The target, a bacterial toxin, posed a problem of mixed chemistry. At the site in question, arginines and lysines lay beside a patch of leucine and isoleucine, so a binder had to meet flexible, well-solvated charges and nonpolar surface together.

Toxin sequence: MEFEFDEKKSDGNKQKHGLNFYEAQILFFDNNALQLKTLTVDEERRYLLIAMLENKHWSLIFTIRELESGEGFTNKIRIISARRSRQKERDLYEKNKTDSTRIG

Starting binder, a nanobody (VHH): QLQLQESGPGLVKPSETLSLTCTVSGGPVTSSEYPWGWIRQPPGKGLEWIGDIYFLLLPYYNPSLENRVTISVDTSKNQFSLKLSSVTAADTAVYYCARFELDGDDPPEIDVRGQGTLVTVSS

This is the structural model for those sequences.
């Protein structure tokens, strides 16, 4: 799993929300994470990840970028923003976690 | 130059549905990073968050209004809307559509808002 992001946006996100995009990468390894995608036609599809880190719920926006390289194409996760989850997002995460408790 | 403009009837009869539309120009309503929604200011009172829709999928409503509010998006017209059912005189207010910025819990912070439109609930 490969990641990319704008370094200045990562620094700003740390200052504003307390999480930079290096730290935010850990959210993608939460086995209970809930992922939603936009239903609209955007130039670049956006995804919302709702996940936990250190007993806190985080909501992260990302895209999937196809990157051309000398070895062909690879997919990278481009992190756009990360913030503390709103109550409804926390509720969705906990409901999904309960419904999926055997997947582990 | 993102701009938001409210439109809809300025007078609504009690028990009917208040319906407003927000037209977005200078940027797409399909931007999934920002909640789009509504606030209002009753006469002589402060701003009250009505609700917003985030990621075009997740509606968030003020609990005091939740059972009467619907916020929806029309991507083909670059618009979003408010429906508030069963109105009373207490729903008389200046209504603003807004783009919000999220920084934790509810209500979200106002990023950009329209000029507002007065809606009077009267017989």
């Amino acid at each position: 799993m490969e990641f990319e992001f704008d370094e200045k946006k990562s620094d700003g996100n740390k200052q504003k929300h307390g999480l930079n995009f290096y730290e935010a990468q850990i959210l993608f390894f939460d086995n209970n994470a809930l992922q939603l995608k936009t239903l609209t036609v955007d130039e670049e599809r956006r995804y919302l990840l709702i996940a936990m880190l250190e007993n806190k719920h985080w909501s992260l926006i990302f895209t999937i970028r196809e990157l051309e390289s000398g070895e062909g194409f690879t997919n990278k996760i481009r992190i756009i923003s990360a913030r503390r989850s709103r109550q409804k997002e926390r509720d969705l995460y906990e409901k999904n976690k309960t419904d999926s408790t055997r997947i582990g | 130059q993102l701009q938001l403009q409210e439109s809809g009837p300025g007078l609504v009869k009690p028990s009917e549905t208040l319906s407003l539309t927000c037209t977005v120009s200078g940027g797409p309503v399909t931007s999934s990073e920002y909640p789009w929604g509504w606030i209002r200011q009753p006469p002589g009172k402060g701003l009250e968050w009505i609700g917003d829709i985030y990621f075009l999928l997740l509606p968030y409503y003020n609990p005091s209004l939740e059972n009467r509010v619907t916020i929806s998006v029309d991507t083909s017209k670059n618009q979003f809307s408010l429906k508030l059912s069963s109105v009373t005189a207490a729903d008389t207010a200046v209504y603003y559509c807004a783009r919000f910025e999220l920084d934790g819990d509810d209500p979200p912070e106002i990023d950009v808002r329209g000029q507002g439109t007065l809606v009077t609930v009267s017989s």

Residues were numbered sequentially along each chain, not by an antibody scheme. All structures, gains, losses and neutral effects were computed, not measured. Each trial modified the current lead, initially the starting binder.

## Trial 1

Y60W replaced a CDR2 tyrosine that touched toxin Arg86 and Lys88 and hydrogen-bonded to Glu89; D106N neutralized a CDR3 salt-bridge partner of Arg86. Adding both left predicted binding about the same, and neither was kept. Binder Trp60 touched toxin Arg86, Gln87 and Lys88, while Asn106 made no lasting contact. New packing may have offset the lost polar bonds.

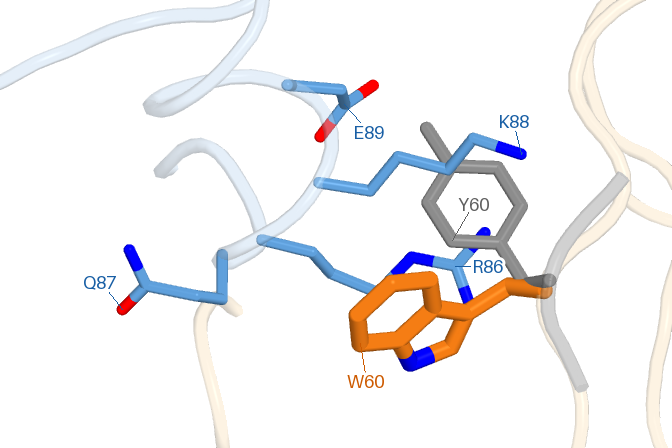
Y60W beside toxin Arg86, Gln87, Lys88 and Glu89, with the old side chain gray, the new one orange and toxin residues blue. The close-ups each come from a single predicted structure, whose polar contacts are dashed; the text goes by what most predictions agree on, which may be fewer bonds.

## Trial 2

Y54R replaced a CDR2 tyrosine that lay against toxin Leu48 and Ile61 and hydrogen-bonded to Arg83; G104R replaced a CDR3 glycine grazing Arg84 and Arg86. Modelled binding deteriorated sharply against the current lead. The variant could not be placed reliably, although repulsion from the toxin's arginines was a plausible cause.

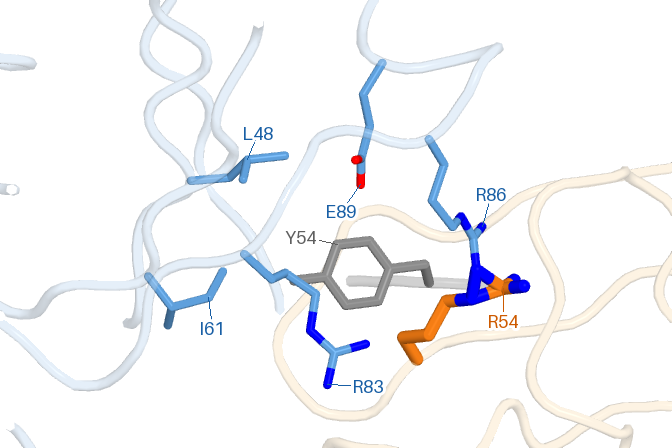
Y54R with toxin Leu48, Ile61, Arg83, Arg86 and Glu89.

## Trial 3

S32Y enlarged a CDR1 serine resting on toxin Arg46, and D105S changed a CDR3 aspartate without a stable partner. Introducing them left predicted binding essentially intact, and the current lead stood. Binder Tyr32 only brushed toxin Arg46 and Ile61, and Ser105 stayed free, suggesting that neither added useful surface.

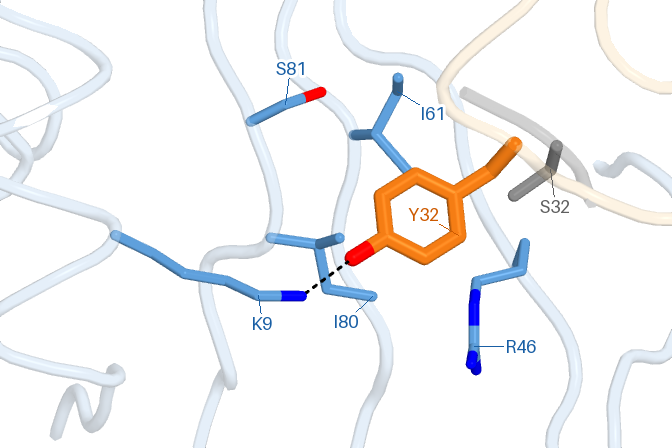
S32Y near toxin Arg46, Ile61 and Ile80, with the old binder laid onto the new pose.

## Trial 4

In CDR2, D52Q removed a charge paired with toxin Arg86, and Y60Q removed the ring lying against Arg86, Lys88 and Glu89. With both made, the binder was expected to bind far worse. No dependable geometry emerged, so loss of the salt bridge, the aromatic packing or both could have been responsible.

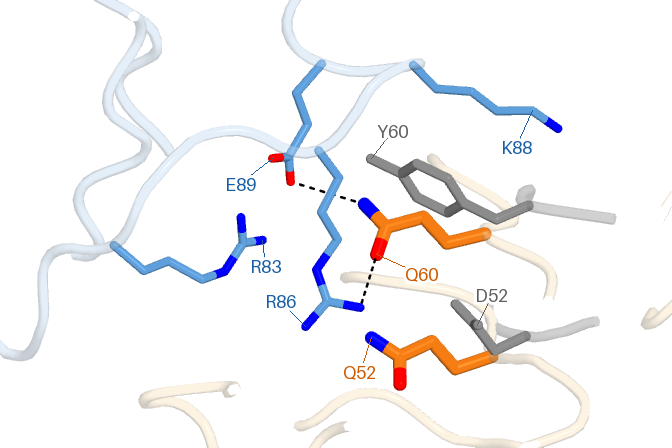
Y60Q and D52Q with toxin Arg83, Arg86, Lys88 and Glu89.

## Trial 5

P59T replaced a CDR2 proline whose backbone hydrogen-bonded to toxin Lys88; D103S replaced a CDR3 aspartate skimming Lys16 and His17. The prediction was tighter binding, and the variant became the current lead. Binder Thr59 kept the bond and Ser103 grazed toxin His17. Binder Phe55 gained toxin Ile61 and a backbone hydrogen bond to Thr38, while binder Leu57 left toxin Leu39. Removing the proline may have let CDR2 settle differently, though neither replacement was tested alone.

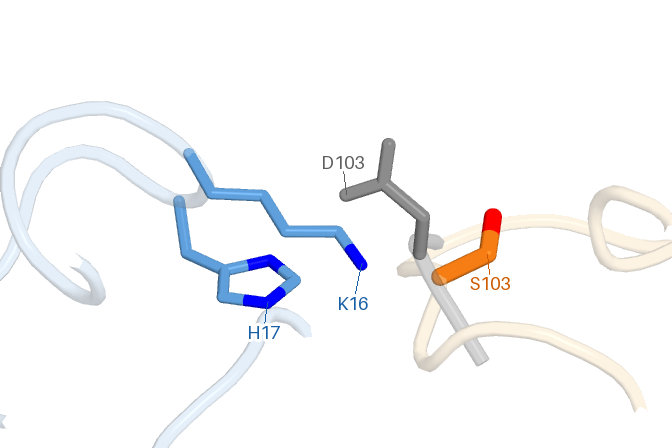
D103S beside toxin Lys16 and His17.

## Trial 6

P35S in CDR1 and L56A in CDR2 changed residues in marginal contact with toxin Arg86 and Thr38, respectively. The pair favored binding in the model and was carried forward. Binder Ser35 remained marginal, but Ala56 and Thr30 now met toxin Leu39, and binder Ser32 reached toxin Ile61. This repacking perhaps outweighed the losses, including the hydrogen bond from binder Tyr54 to toxin Arg83.

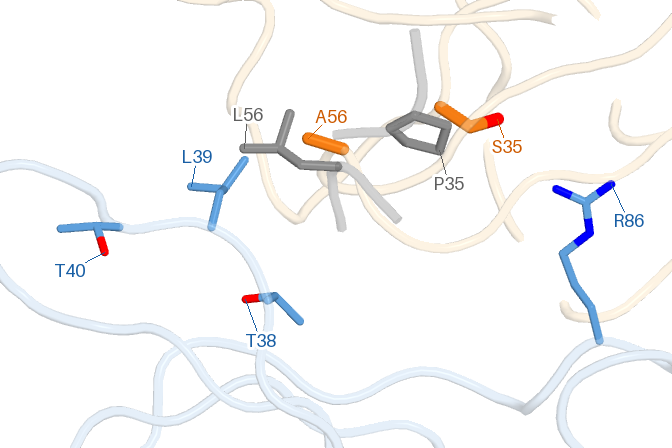
L56A and P35S with toxin Thr38, Leu39, Thr40 and Arg86.

## Trial 7

G104H and D105R altered CDR3, where the glycine skimmed toxin Arg84 through Gln87 and Arg90, and the aspartate grazed Arg86. Adding them made predicted binding weaker. Binder His104 rested on toxin Arg84; toxin Arg86 only brushed the new Arg105 and lost binder Leu102. Bulk and positive charge probably suited this basic stretch poorly.

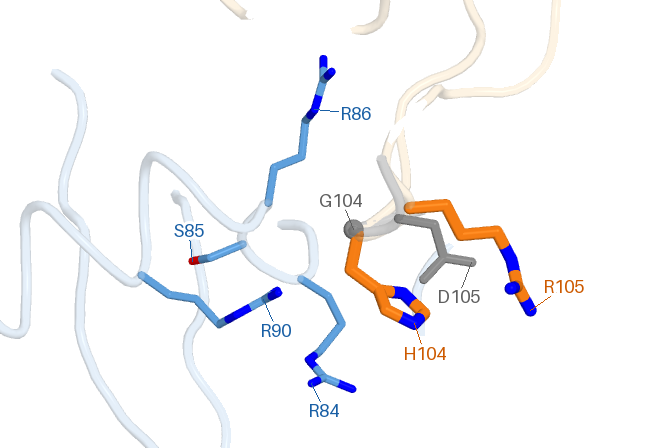
G104H and D105R facing toxin Arg84, Ser85, Arg86 and Arg90.

## Trial 8

In CDR2, D52S replaced the aspartate paired with toxin Arg86, and L58H a leucine touching Glu89. Computed binding fell far below that of the current lead, and the arrangement of the complex was uncertain. As in trial 4, the missing carboxylate was a reasonable but unproven explanation.

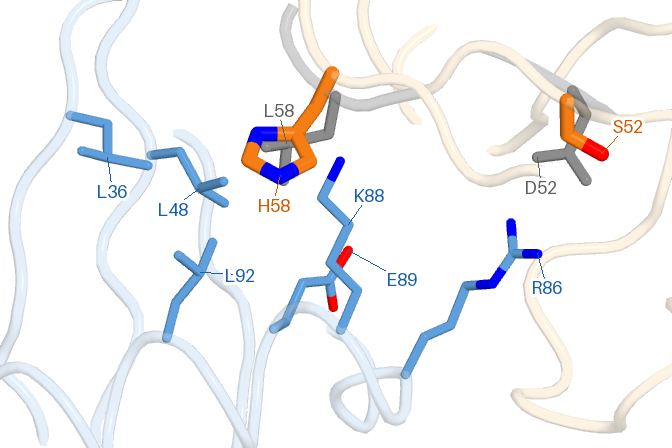
L58H and D52S near toxin Arg86, Lys88 and Glu89, with the variant laid onto the earlier design's pose.

## Trial 9

P28S changed a CDR1 proline with no persistent contact, and Y54D replaced the CDR2 ring lying on toxin Ile61 and Arg83. Introducing both raised predicted binding, and the variant became the current lead. Binder Ser28 stayed free, while Asp54 sat near the like-charged toxin Glu89, which did not explain the gain. Binder Tyr60 also lost its hydrogen bond to that glutamate. However, binder Ser32 now hydrogen-bonded to toxin Arg46, and the backbones of binder Phe55 and toxin Leu39 bonded. These bonds, or a better match to the site's overall positive charge, may have compensated.

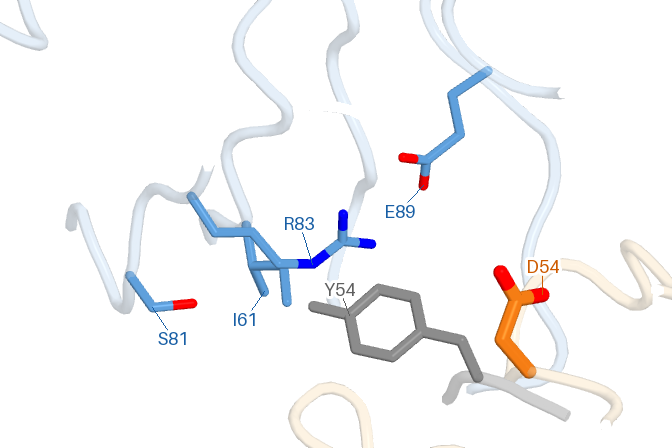
Y54D with toxin Ile61, Ser81, Arg83 and Glu89.

## Trial 10

S35E replaced the CDR1 serine grazing toxin Arg86, and E101Q neutralized a CDR3 glutamate salt-bridged to Lys16. With these made, the binder was predicted to bind much worse. Binder Glu35 formed a salt bridge with toxin Arg86, which lost binder Leu102, and Gln101 scarcely reached toxin Lys16. Another acid at an already paired arginine apparently could not make up for releasing the lysine.

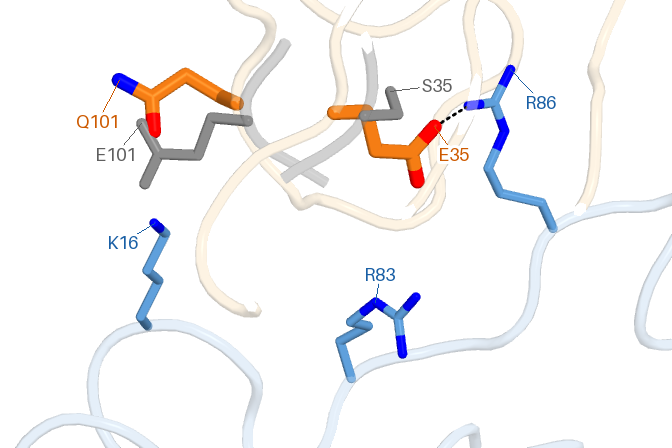
S35E and E101Q with toxin Lys16, Arg83 and Arg86.

## Trial 11

A56Q enlarged a CDR2 alanine lightly touching toxin Lys37, Thr38 and Leu48; G104Y enlarged the CDR3 glycine beside Arg84 and Arg86. The model showed much looser binding. Binder Gln56 hydrogen-bonded to the toxin's Lys37 backbone and Tyr104 met toxin Arg84, but binder Phe55 lost its backbone bond to toxin Leu39 and its contact with Arg46. The larger side chains may have displaced better interactions than they supplied.

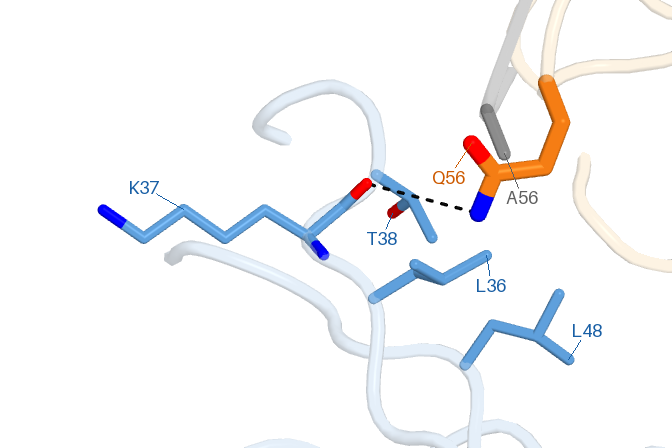
A56Q among toxin Leu36, Lys37, Thr38 and Leu48.

## Trial 12

Y60F removed the hydroxyl from the CDR2 ring on toxin Arg86 and Lys88; L102T shortened a CDR3 leucine on Arg83 and Arg86. The pair disfavored predicted binding. Both positions kept their partners and Phe60 added toxin Glu89, but binder Phe55 and Leu58 lost toxin Leu48 and Lys88, respectively. The cost may therefore have been indirect.

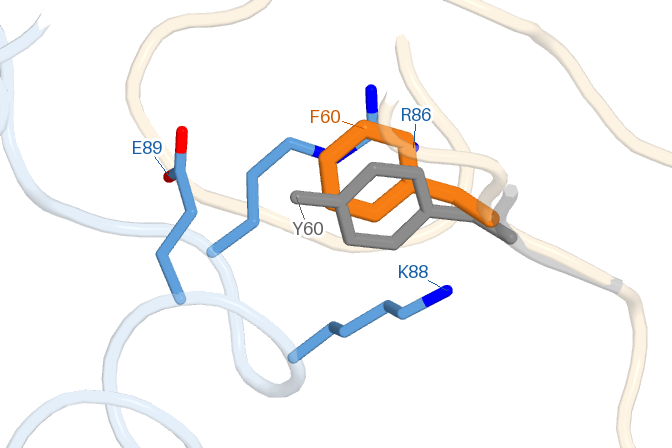
Y60F beside toxin Arg86, Lys88 and Glu89.

## Trial 13

F55Q replaced the CDR2 phenylalanine that contacted toxin Thr38, Arg46, Leu48 and Ile61 and bonded to the Leu39 backbone; L102H replaced the CDR3 leucine on Arg83 and Arg86. Adding both was expected to weaken binding. Binder Gln55 retained only toxin Ile61, and His102 only toxin Arg83. The more polar side chains probably covered the hydrophobic patch and arginine stems less well.

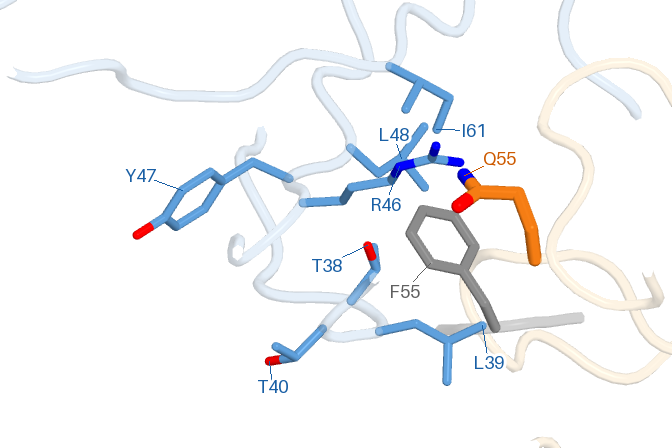
F55Q with toxin Thr38, Leu39, Arg46, Leu48 and Ile61.

## Trial 14

F55V shrank the same phenylalanine, and L57G removed a CDR2 side chain resting on toxin Leu39. Predicted binding held roughly steady, and the current lead was retained. Binder Val55 kept toxin Thr38 and the backbone bond to Leu39, which binder Gly57 merely grazed, while binder Ala56 took up toxin Leu48. The backbone bond may have mattered more than the ring.

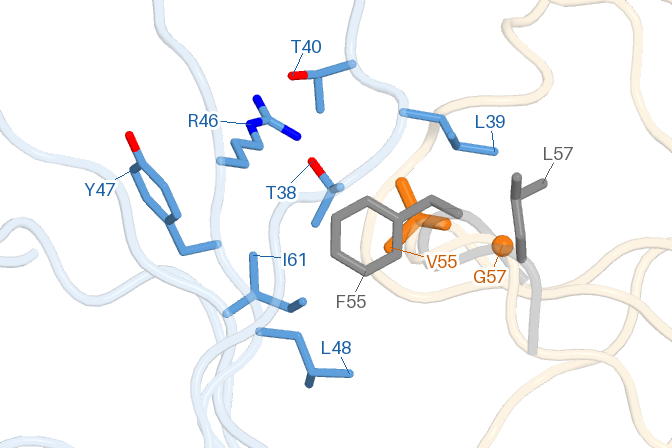
F55V and L57G with toxin Thr38, Leu39, Arg46 and Leu48.

## Trial 15

Y60F, at the ring on toxin Arg86 and Lys88, was combined with E101D, which shortened the CDR3 acid paired with Lys16. Introducing them greatly lowered computed binding. Binder Phe60 behaved as in trial 12, and Asp101 found no stable partner, suggesting that the salt bridge required glutamate's reach as well as its charge.

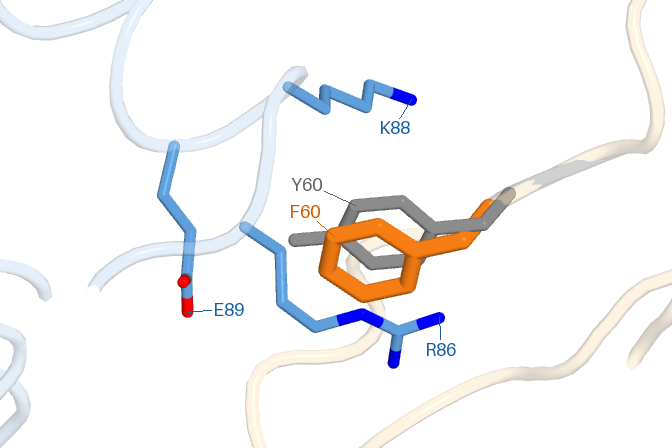
Y60F with toxin Arg86, Lys88 and Glu89.

## Trial 16

Y60F, at the same CDR2 ring, accompanied G104S at the CDR3 glycine skimming toxin Arg84, Ser85, Arg86 and Arg90. The predicted result was far looser binding. Binder Ser104 met toxin Arg84 and Phe60 added toxin Glu89, but binder Phe55 and Leu58 again lost toxin Leu48 and Lys88. These recurring losses implicated Y60F without isolating it, and CDR3 may also have needed glycine's flexibility.

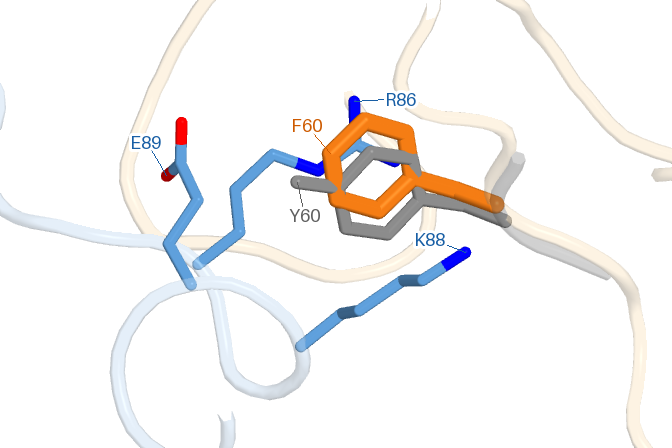
Y60F against toxin Arg86, Lys88 and Glu89.

## The best design

The trial 9 variant, carrying P28S, P35S, Y54D, L56A, P59T and D103S, ranked best overall. It was predicted to bind far better than the start, through a confidently modelled interface.

Final sequence: QLQLQESGPGLVKPSETLSLTCTVSGGSVTSSEYSWGWIRQPPGKGLEWIGDIDFALLTYYNPSLENRVTISVDTSKNQFSLKLSSVTAADTAVYYCARFELSGDDPPEIDVRGQGTLVTVSS

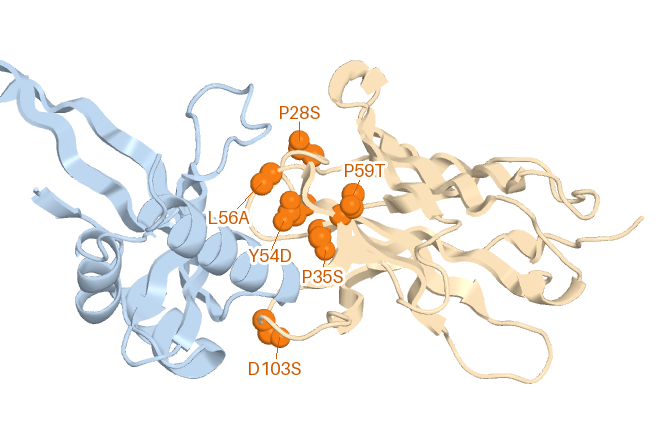
The whole final complex, with the toxin pale blue, the binder pale orange and side chains differing from the start as orange spheres.

## What the predictions favored

The predictions favored well-placed acids on the binder: Asp52 at toxin Arg86 and the longer Glu101 at toxin Lys16. Binder Asp106 also paired with that arginine but seemed more dispensable. Binder Tyr60 and Leu102 supplied packing against the basic side chains; tryptophan at position 60 was tolerated in the starting binder, whereas every phenylalanine variant fared worse.

On the nonpolar side, the models preferred a hydrophobic residue at binder position 55, backbone-bonded to toxin Leu39, and a small one at 56, with binder Ser32 bonding to toxin Arg46 nearby. They disfavored adding arginine opposite the basic surface, neutralizing binder positions 52 or 101, shortening Glu101, and giving Gly104 a side chain. Because replacements came in pairs, each single-position preference remained an inference.